Minibinder design against a ChlI/MoxR AAA lid domain-containing protein

The target is a ChlI/MoxR AAA lid domain-containing protein from Acidobacteriota, and the sequence used here may be a single domain of it. The site is mostly helical, with small nonpolar residues, leucines and tyrosines, and extends onto a loop bearing histidine and arginine.

Target sequence: MTQIRVDDSLLDYIMAIVEATRHSEFLPIGVSPRGSIALRRAAQALAYYEGRDYCIPDDIKRLVLPVLAHRVIVSSKYSSPHKRSDEAEAILAEILRNIEVPL

Starting binder, 90 residues: MSRRRRRRRRRDREVLEAIEEAFMDALEEFGGILDSPEELEAYIERLADDFEALLAVLAAELGEDVLDRVRRRIRRALDRRAEEFRREEQ

In silico complex, binder last:
Amino acid sequence: MTQIRVDDSLLDYIMAIVEATRHSEFLPIGVSPRGSIALRRAAQALAYYEGRDYCIPDDIKRLVLPVLAHRVIVSSKYSSPHKRSDEAEAILAEILRNIEVPL
Amino acid sequence: MSRRRRRRRRRDREVLEAIEEAFMDALEEFGGILDSPEELEAYIERLADDFEALLAVLAAELGEDVLDRVRRRIRRALDRRAEEFRREEQ
Repeated sequence: MTQIRVDDSLLDYIMAIVEATRHSEFLPIGVSPRGSIALRRAAQALAYYEGRDYCIPDDIKRLVLPVLAHRVIVSSKYSSPHKRSDEAEAILAEILRNIEVPL
Repeated sequence: MSRRRRRRRRRDREVLEAIEEAFMDALEEFGGILDSPEELEAYIERLADDFEALLAVLAAELGEDVLDRVRRRIRRALDRRAEEFRREEQ
């Protein structure tokens, strides 16, 4: 797992996603450094199972929701917990769409 | 059992243990922020759903029997940790 290479451009991509969650007006609590480590490790696991010794941007993109959605808090006190979970996924998907994917 | 098959099983176990640790870490980080048993239970359901989604992304290489065992283990660990959180608040 730890022998799977993650280029600096991909680390920057992960951090751009994490920073966007921390500046989103819809997320009073964004992703912490623990979440960025979890995303990197999950991407390395995915690369491993796909037979690669390096990560690609698609590894990050496929893992944002299952890895990060439970690591943010959405601001709506009037929504049910299940509705807030759906909102977290929608907010993360929008952030992901708006960040430039490295080459 | 061949060395290659034994190494694969050990690696799979290490990955699954790391994934379990990551989900327990999330519960530790966010469990104390939640204000009600209903919110905690919903969070545990969310963790279980996200774990299933993660396994689905990874699981092209895992057998269904392995997946079923891991699903059950993670659910039990989440439930146990949630119970510990409830006791700590009482």

All structures here are computed, and every outcome is inferred from them without any measurement.

At the start, the binder's first helix reaches from target Y48 and Y49 to target R34 and R71, where it forms salt bridges. Its second helix lies against target H70, P66, L63 and L46. Each variant is made from, and compared with, the best design so far, called the incumbent. Mutations always refer to the binder.

With E61T, in the loop after the second helix, predicted affinity rises. Threonine rests against target Y49 just as glutamate does, so the local contact does not explain the gain. Elsewhere, binder D12 gains a hydrogen bond to target Y48 and binder V15 meets target A45, while the salt bridge from binder E39 to target R84 disappears. This variant becomes the incumbent.

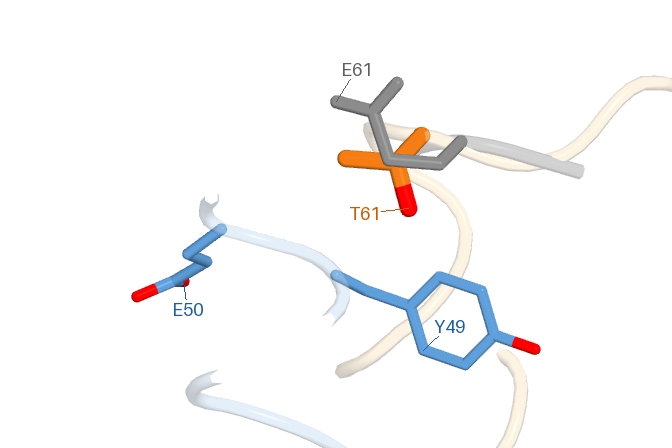
E61T beside target Y49 and E50, with the old side chain in gray, the new one in orange and target residues in blue. Each close-up shows one of several predicted models, with close polar atoms joined by dashes; the text counts only contacts that most of the models share.

D12N, in the first helix, is predicted to be strongly deleterious. The aspartate hydrogen-bonds to target Y48 and has a backbone hydrogen bond with target Y49, whereas the asparagine variant cannot be placed reliably on the target. The side chains are similar in size, so the lost charge or altered hydrogen bonding may be responsible. D12 stays.

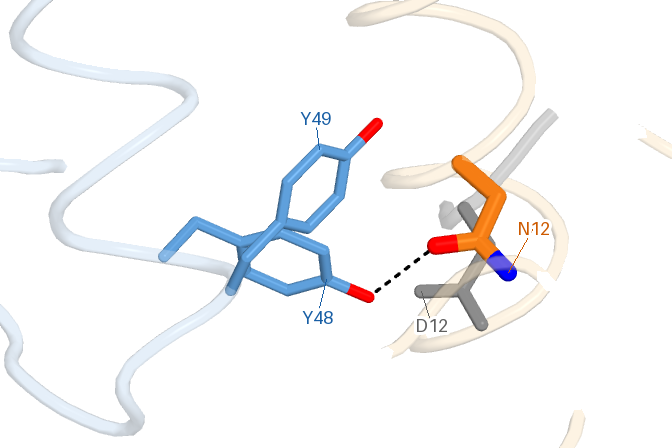
D12N with target Y48 and Y49.

Y43H, in the second helix, makes the modelled interaction much weaker and is dropped. Tyrosine lies against target H70 and hydrogen-bonds to its backbone; with histidine, no dependable arrangement of the complex emerges. The shorter side chain probably cannot reach the backbone as the tyrosine hydroxyl does.

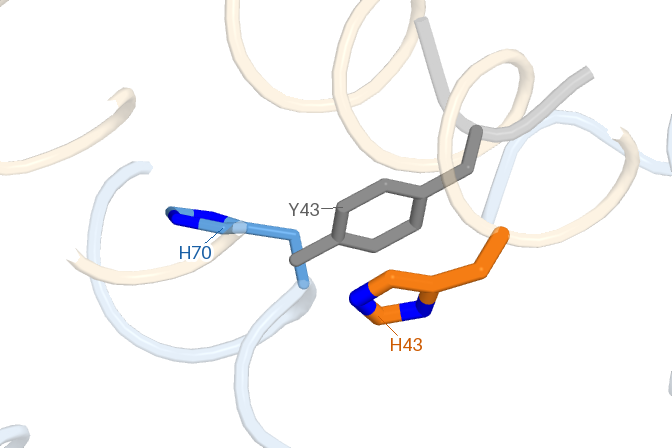
Y43H next to target H70.

The A22L variant is predicted to bind more tightly. This first-helix position keeps its backbone hydrogen bond with target R71, and leucine now reaches target A38 and A42. Alanines leave room on a helix surface, which a larger nonpolar side chain plausibly fills. Binder D12 also gives up its hydrogen bonds to the target tyrosines, while binder E14 bonds to target Y48 and binder R11 to the backbone of target Y49. A22L is carried forward with E61T.

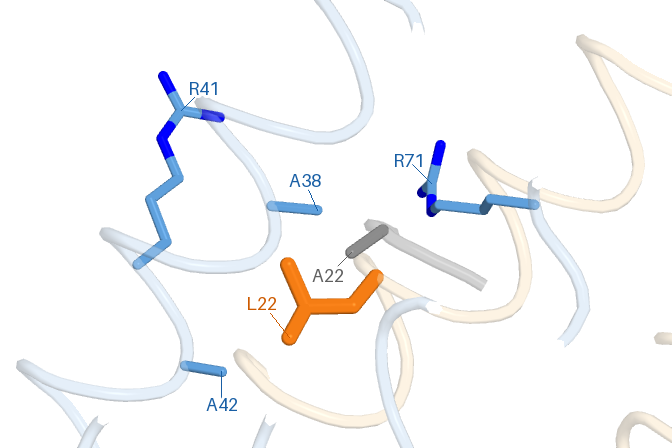
A22L among target A38, R41, A42 and R71.

Predicted affinity falls sharply with L47S, in the second helix. Leucine sits against target H70, which serine only grazes, and neighboring binder R46 loses its hydrogen bonds to target S85. A new hydrogen bond from binder D50 to the backbone of target H70 apparently cannot make up for the lost nonpolar cover and those bonds. Leucine is retained.

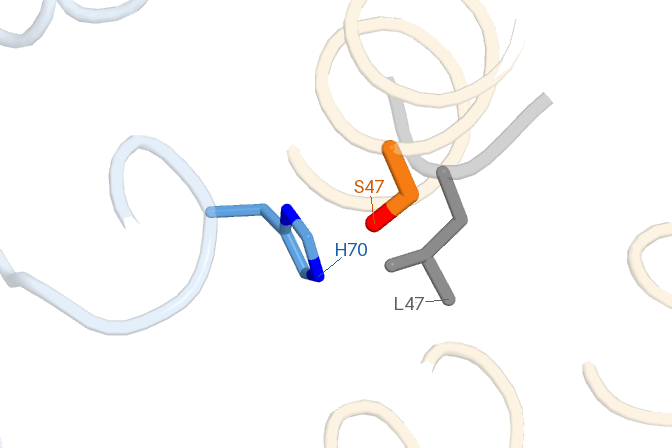
L47S beside target H70.

L58M, at the end of the second helix, is predicted to be neutral. Methionine keeps leucine's contacts with target L46 and Y49 and adds target A45, and a salt bridge appears between binder E28 and target R34. The patch seems to accept this flexible nonpolar substitute, but the extra contacts bring no clear advantage, and the incumbent stands.

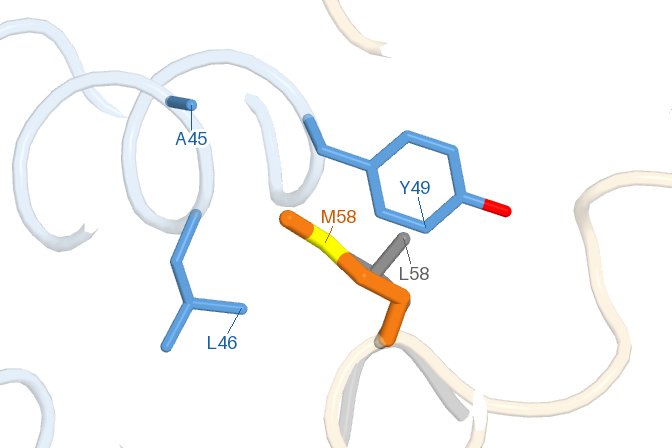
L58M with target A45, L46 and Y49.

L22K is predicted to be very harmful. Where leucine fits against target A38 and A42, lysine leaves the binder without a credible docked position. Burying a charge against these alanines would be costly, which agrees with the earlier gain from a larger nonpolar residue here. L22 remains.

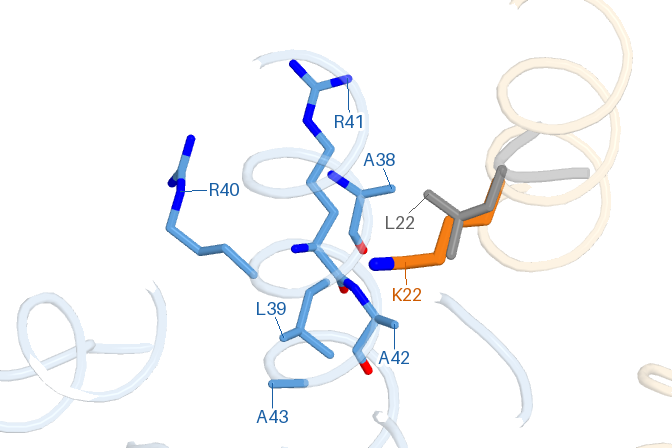
L22K, laid onto the earlier design's pose, with target residues A38 through A43.

The modelled interaction gets weaker with E28W, in the first helix. Glutamate scarcely reaches target R34, while tryptophan lies against it; binder R46 also shifts from target E89 toward target A69 and H70. An acid may suit the surroundings of this arginine better than a bulky ring does, even with little direct contact. The mutation is not kept.

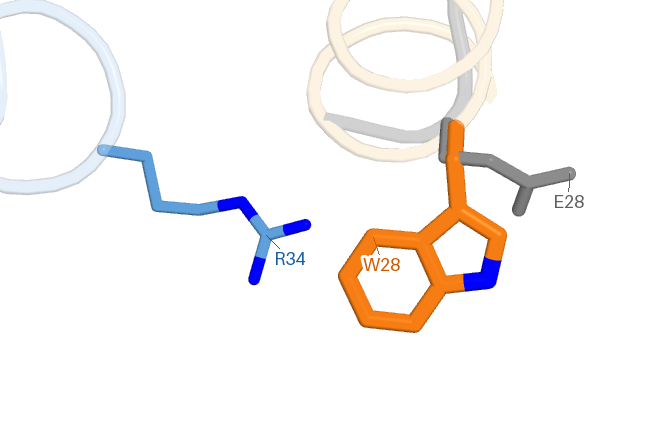
E28W near target R34.

L58I is predicted to be beneficial. Isoleucine retains the contacts with target L46 and Y49 and extends them to target A45 and L63. Nearby, binder L54 moves from target L63 to P66 and V67, and binder V57 meets target L63. Methionine also reaches target A45 without a gain, so the branched shape and the repacking around target L63 are the likelier cause. L58I joins the incumbent.

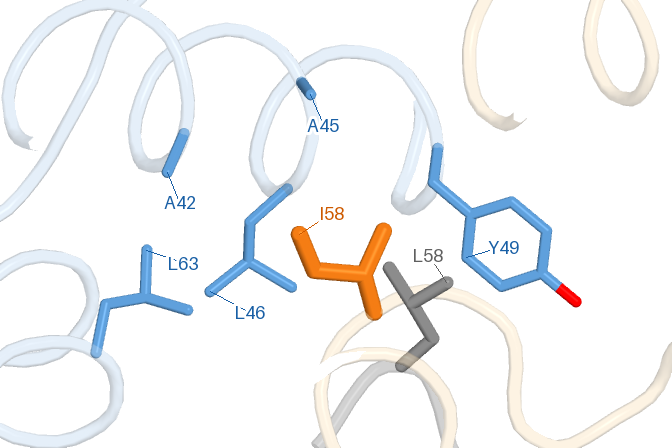
L58I among target A42, A45, L46, Y49 and L63.

With F23T, in the first helix, predicted affinity rises. Phenylalanine leans on target H70, whereas threonine has no lasting contact with the target. Binder A59 now touches target Y49, and binder L54 leaves target V67. These contacts offer no clear explanation, though removing the ring may let the helices settle differently. The variant takes over as incumbent.

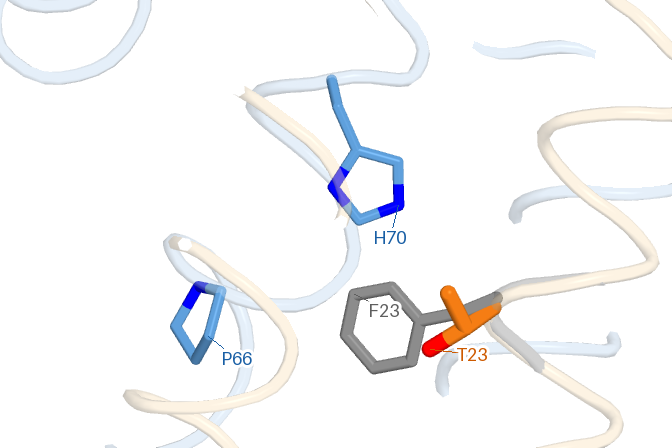
F23T with target P66 and H70.

The L54F variant, altered in the second helix, is predicted to bind more weakly. Leucine touches target P66, while phenylalanine reaches target A42, L63 and V67 instead. At the same time, binder I58 loses target A45, L46 and L63 and meets target Y49. The ring appears to make its contacts at the expense of a well-seated neighbor, and L54 stays.

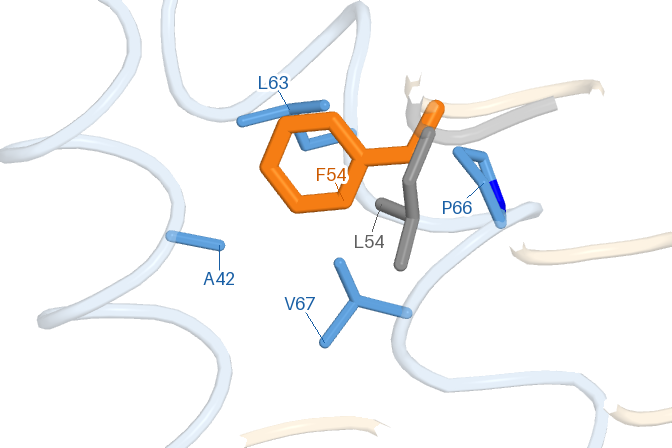
L54F among target A42, L63, P66 and V67.

A59Y, in the loop after the second helix, is predicted to be deleterious and is set aside. Either residue touches target Y49, but with tyrosine, binder I58 loses target A45 and L63, and binder D50 comes away from target P66. As with L54F, added bulk seems to disturb the seating of the second helix.

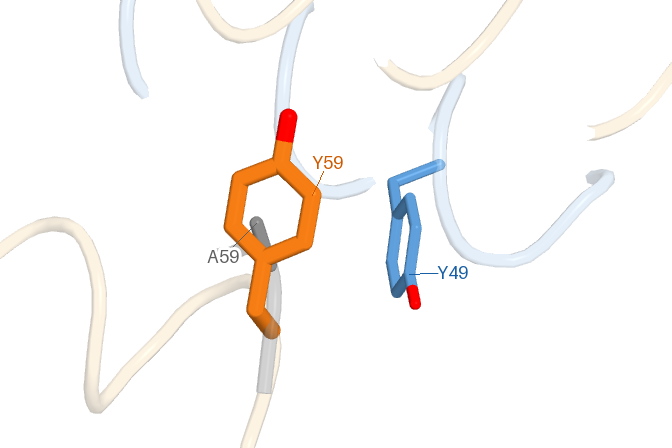
A59Y beside target Y49.

Predicted affinity is about the same with R46Q, in the second helix. Arginine contacts target A69 and S85 and hydrogen-bonds to the serine. Glutamine instead bonds to the backbone of target A69 and rests on target H70. One polar arrangement apparently substitutes for the other, suggesting that the positive charge is dispensable. The incumbent keeps R46.

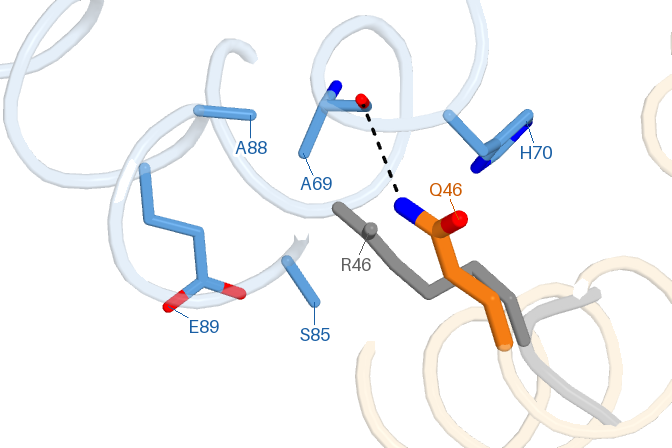
R46Q with target A69, H70, S85, A88 and E89.

A53V, also in the second helix, is predicted to be harmless but no improvement. Alanine only brushes target P66, and valine makes fuller contact with it. There seems to be room for a slightly larger nonpolar group, with little to gain from filling it, and alanine remains.

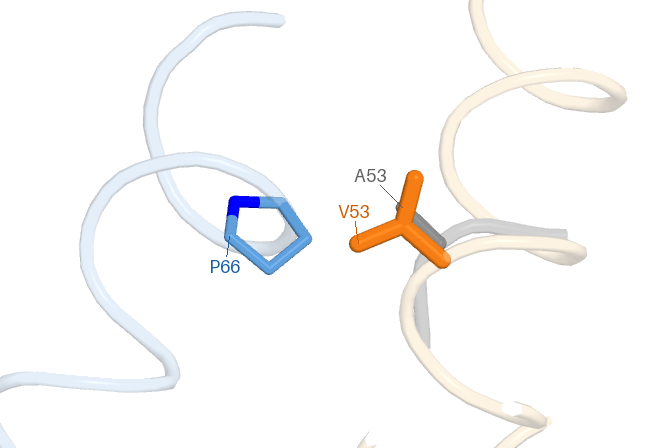
A53V next to target P66.

The A18L variant is predicted to bind about as tightly as the incumbent. From the first helix, alanine touches target M1, and leucine also reaches target R41 and A45. Why this broader contact brings no benefit is unclear, and the mutation is not carried forward.

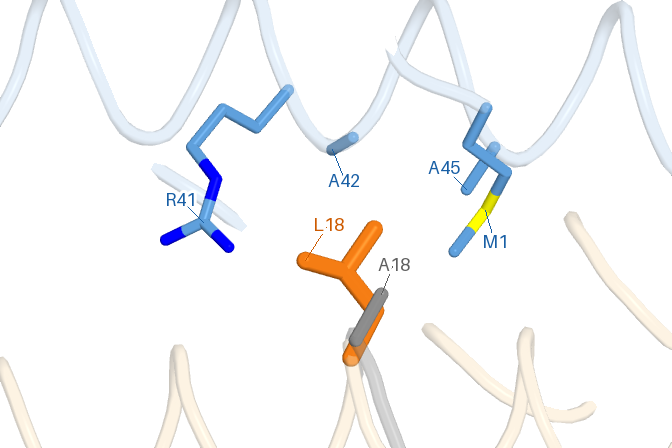
A18L among target M1, R41, A42 and A45.

T61K leaves the strength of the modelled interaction essentially unchanged. In the incumbent, threonine hydrogen-bonds to target Y49; lysine has a backbone hydrogen bond there instead, and binder A59 loses touch with that tyrosine. This loop position may be exposed enough to accommodate a long, charged side chain. T61 is retained.

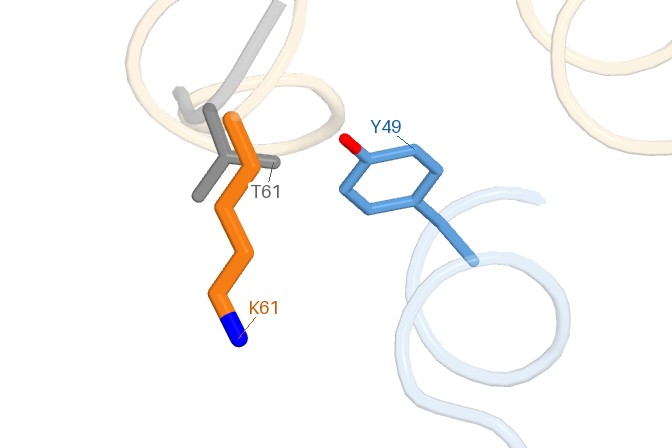
T61K beside target Y49.

R11L, in the first helix, is predicted to be neutral. Leucine lies against target Y48 and Y49 as arginine does, but lacks its hydrogen bond to the Y49 backbone. Binder R8 and D12 form hydrogen bonds with target Y49, which, together with the preserved packing, may offset the loss. The incumbent is unchanged.

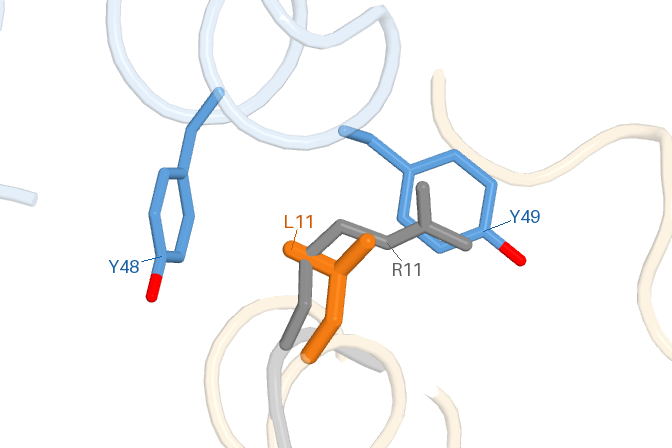
R11L with target Y48 and Y49.

With I58K, predicted affinity falls steeply. Isoleucine nestles against target A45, L46 and L63, while the lysine variant yields no trustworthy model of the complex. Leucine, methionine and isoleucine are all accommodated here, so a charge in this nonpolar patch is the probable problem. I58 stays.

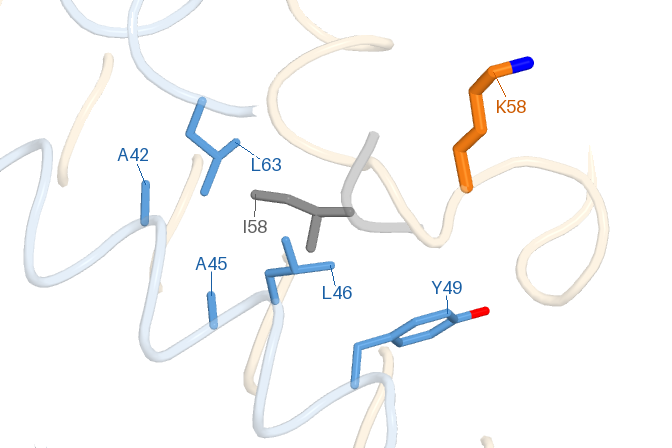
I58K, laid onto the earlier design's pose, with target A42, A45, L46, Y49 and L63.

The best design overall combines E61T, A22L, L58I and F23T. It is predicted to bind much more tightly than the starting binder, and its interface is modelled with confidence.

Final binder: MSRRRRRRRRRDREVLEAIEELTMDALEEFGGILDSPEELEAYIERLADDFEALLAVIAATLGEDVLDRVRRRIRRALDRRAEEFRREEQ

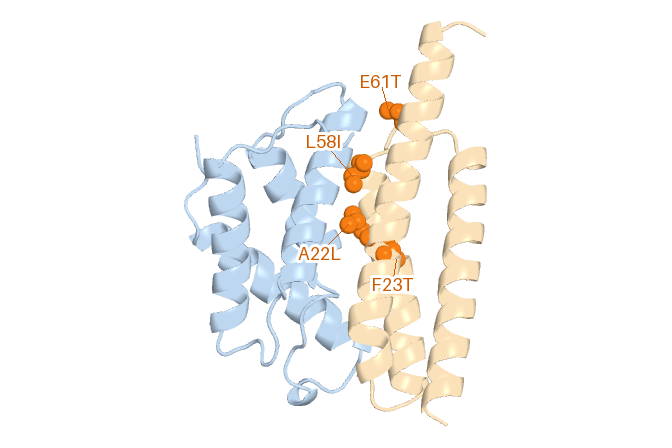
The whole final complex, with the target in pale blue, the binder in pale orange and side chains that differ from the start as orange spheres.

The predictions favor a binder that covers the target's nonpolar helical surface with aliphatic side chains. Of the residues tried, leucine does best at binder position 22, against target A38, R41 and A42, and isoleucine at position 58, against target A45, L46 and L63. Around target H70, they favor tyrosine at binder position 43, with its hydrogen bond to the target backbone, and leucine at position 47. Threonine is preferred over phenylalanine at binder position 23 and over glutamate at position 61, although lysine does about as well as threonine at 61.

Polar contacts flank this core in the final model. Binder D25 forms salt bridges with target R34 and R71, binder E29 pairs with target R71, binder D50 hydrogen-bonds to target H70, and binder E14 to target Y48. None of these acids is mutated here, so their individual worth is unknown. Binder positions 11, 18, 46 and 53 each tolerate the substitution tried.

The predictions most strongly disfavor lysine at binder positions 22 and 58, histidine at 43, serine at 47 and asparagine at 12, even though D12 is not part of the final interface. They also weigh against the large aromatic residues tried at 28, 54 and 59. Added contact alone does not ensure higher predicted affinity, particularly when the new side chain unseats binder I58.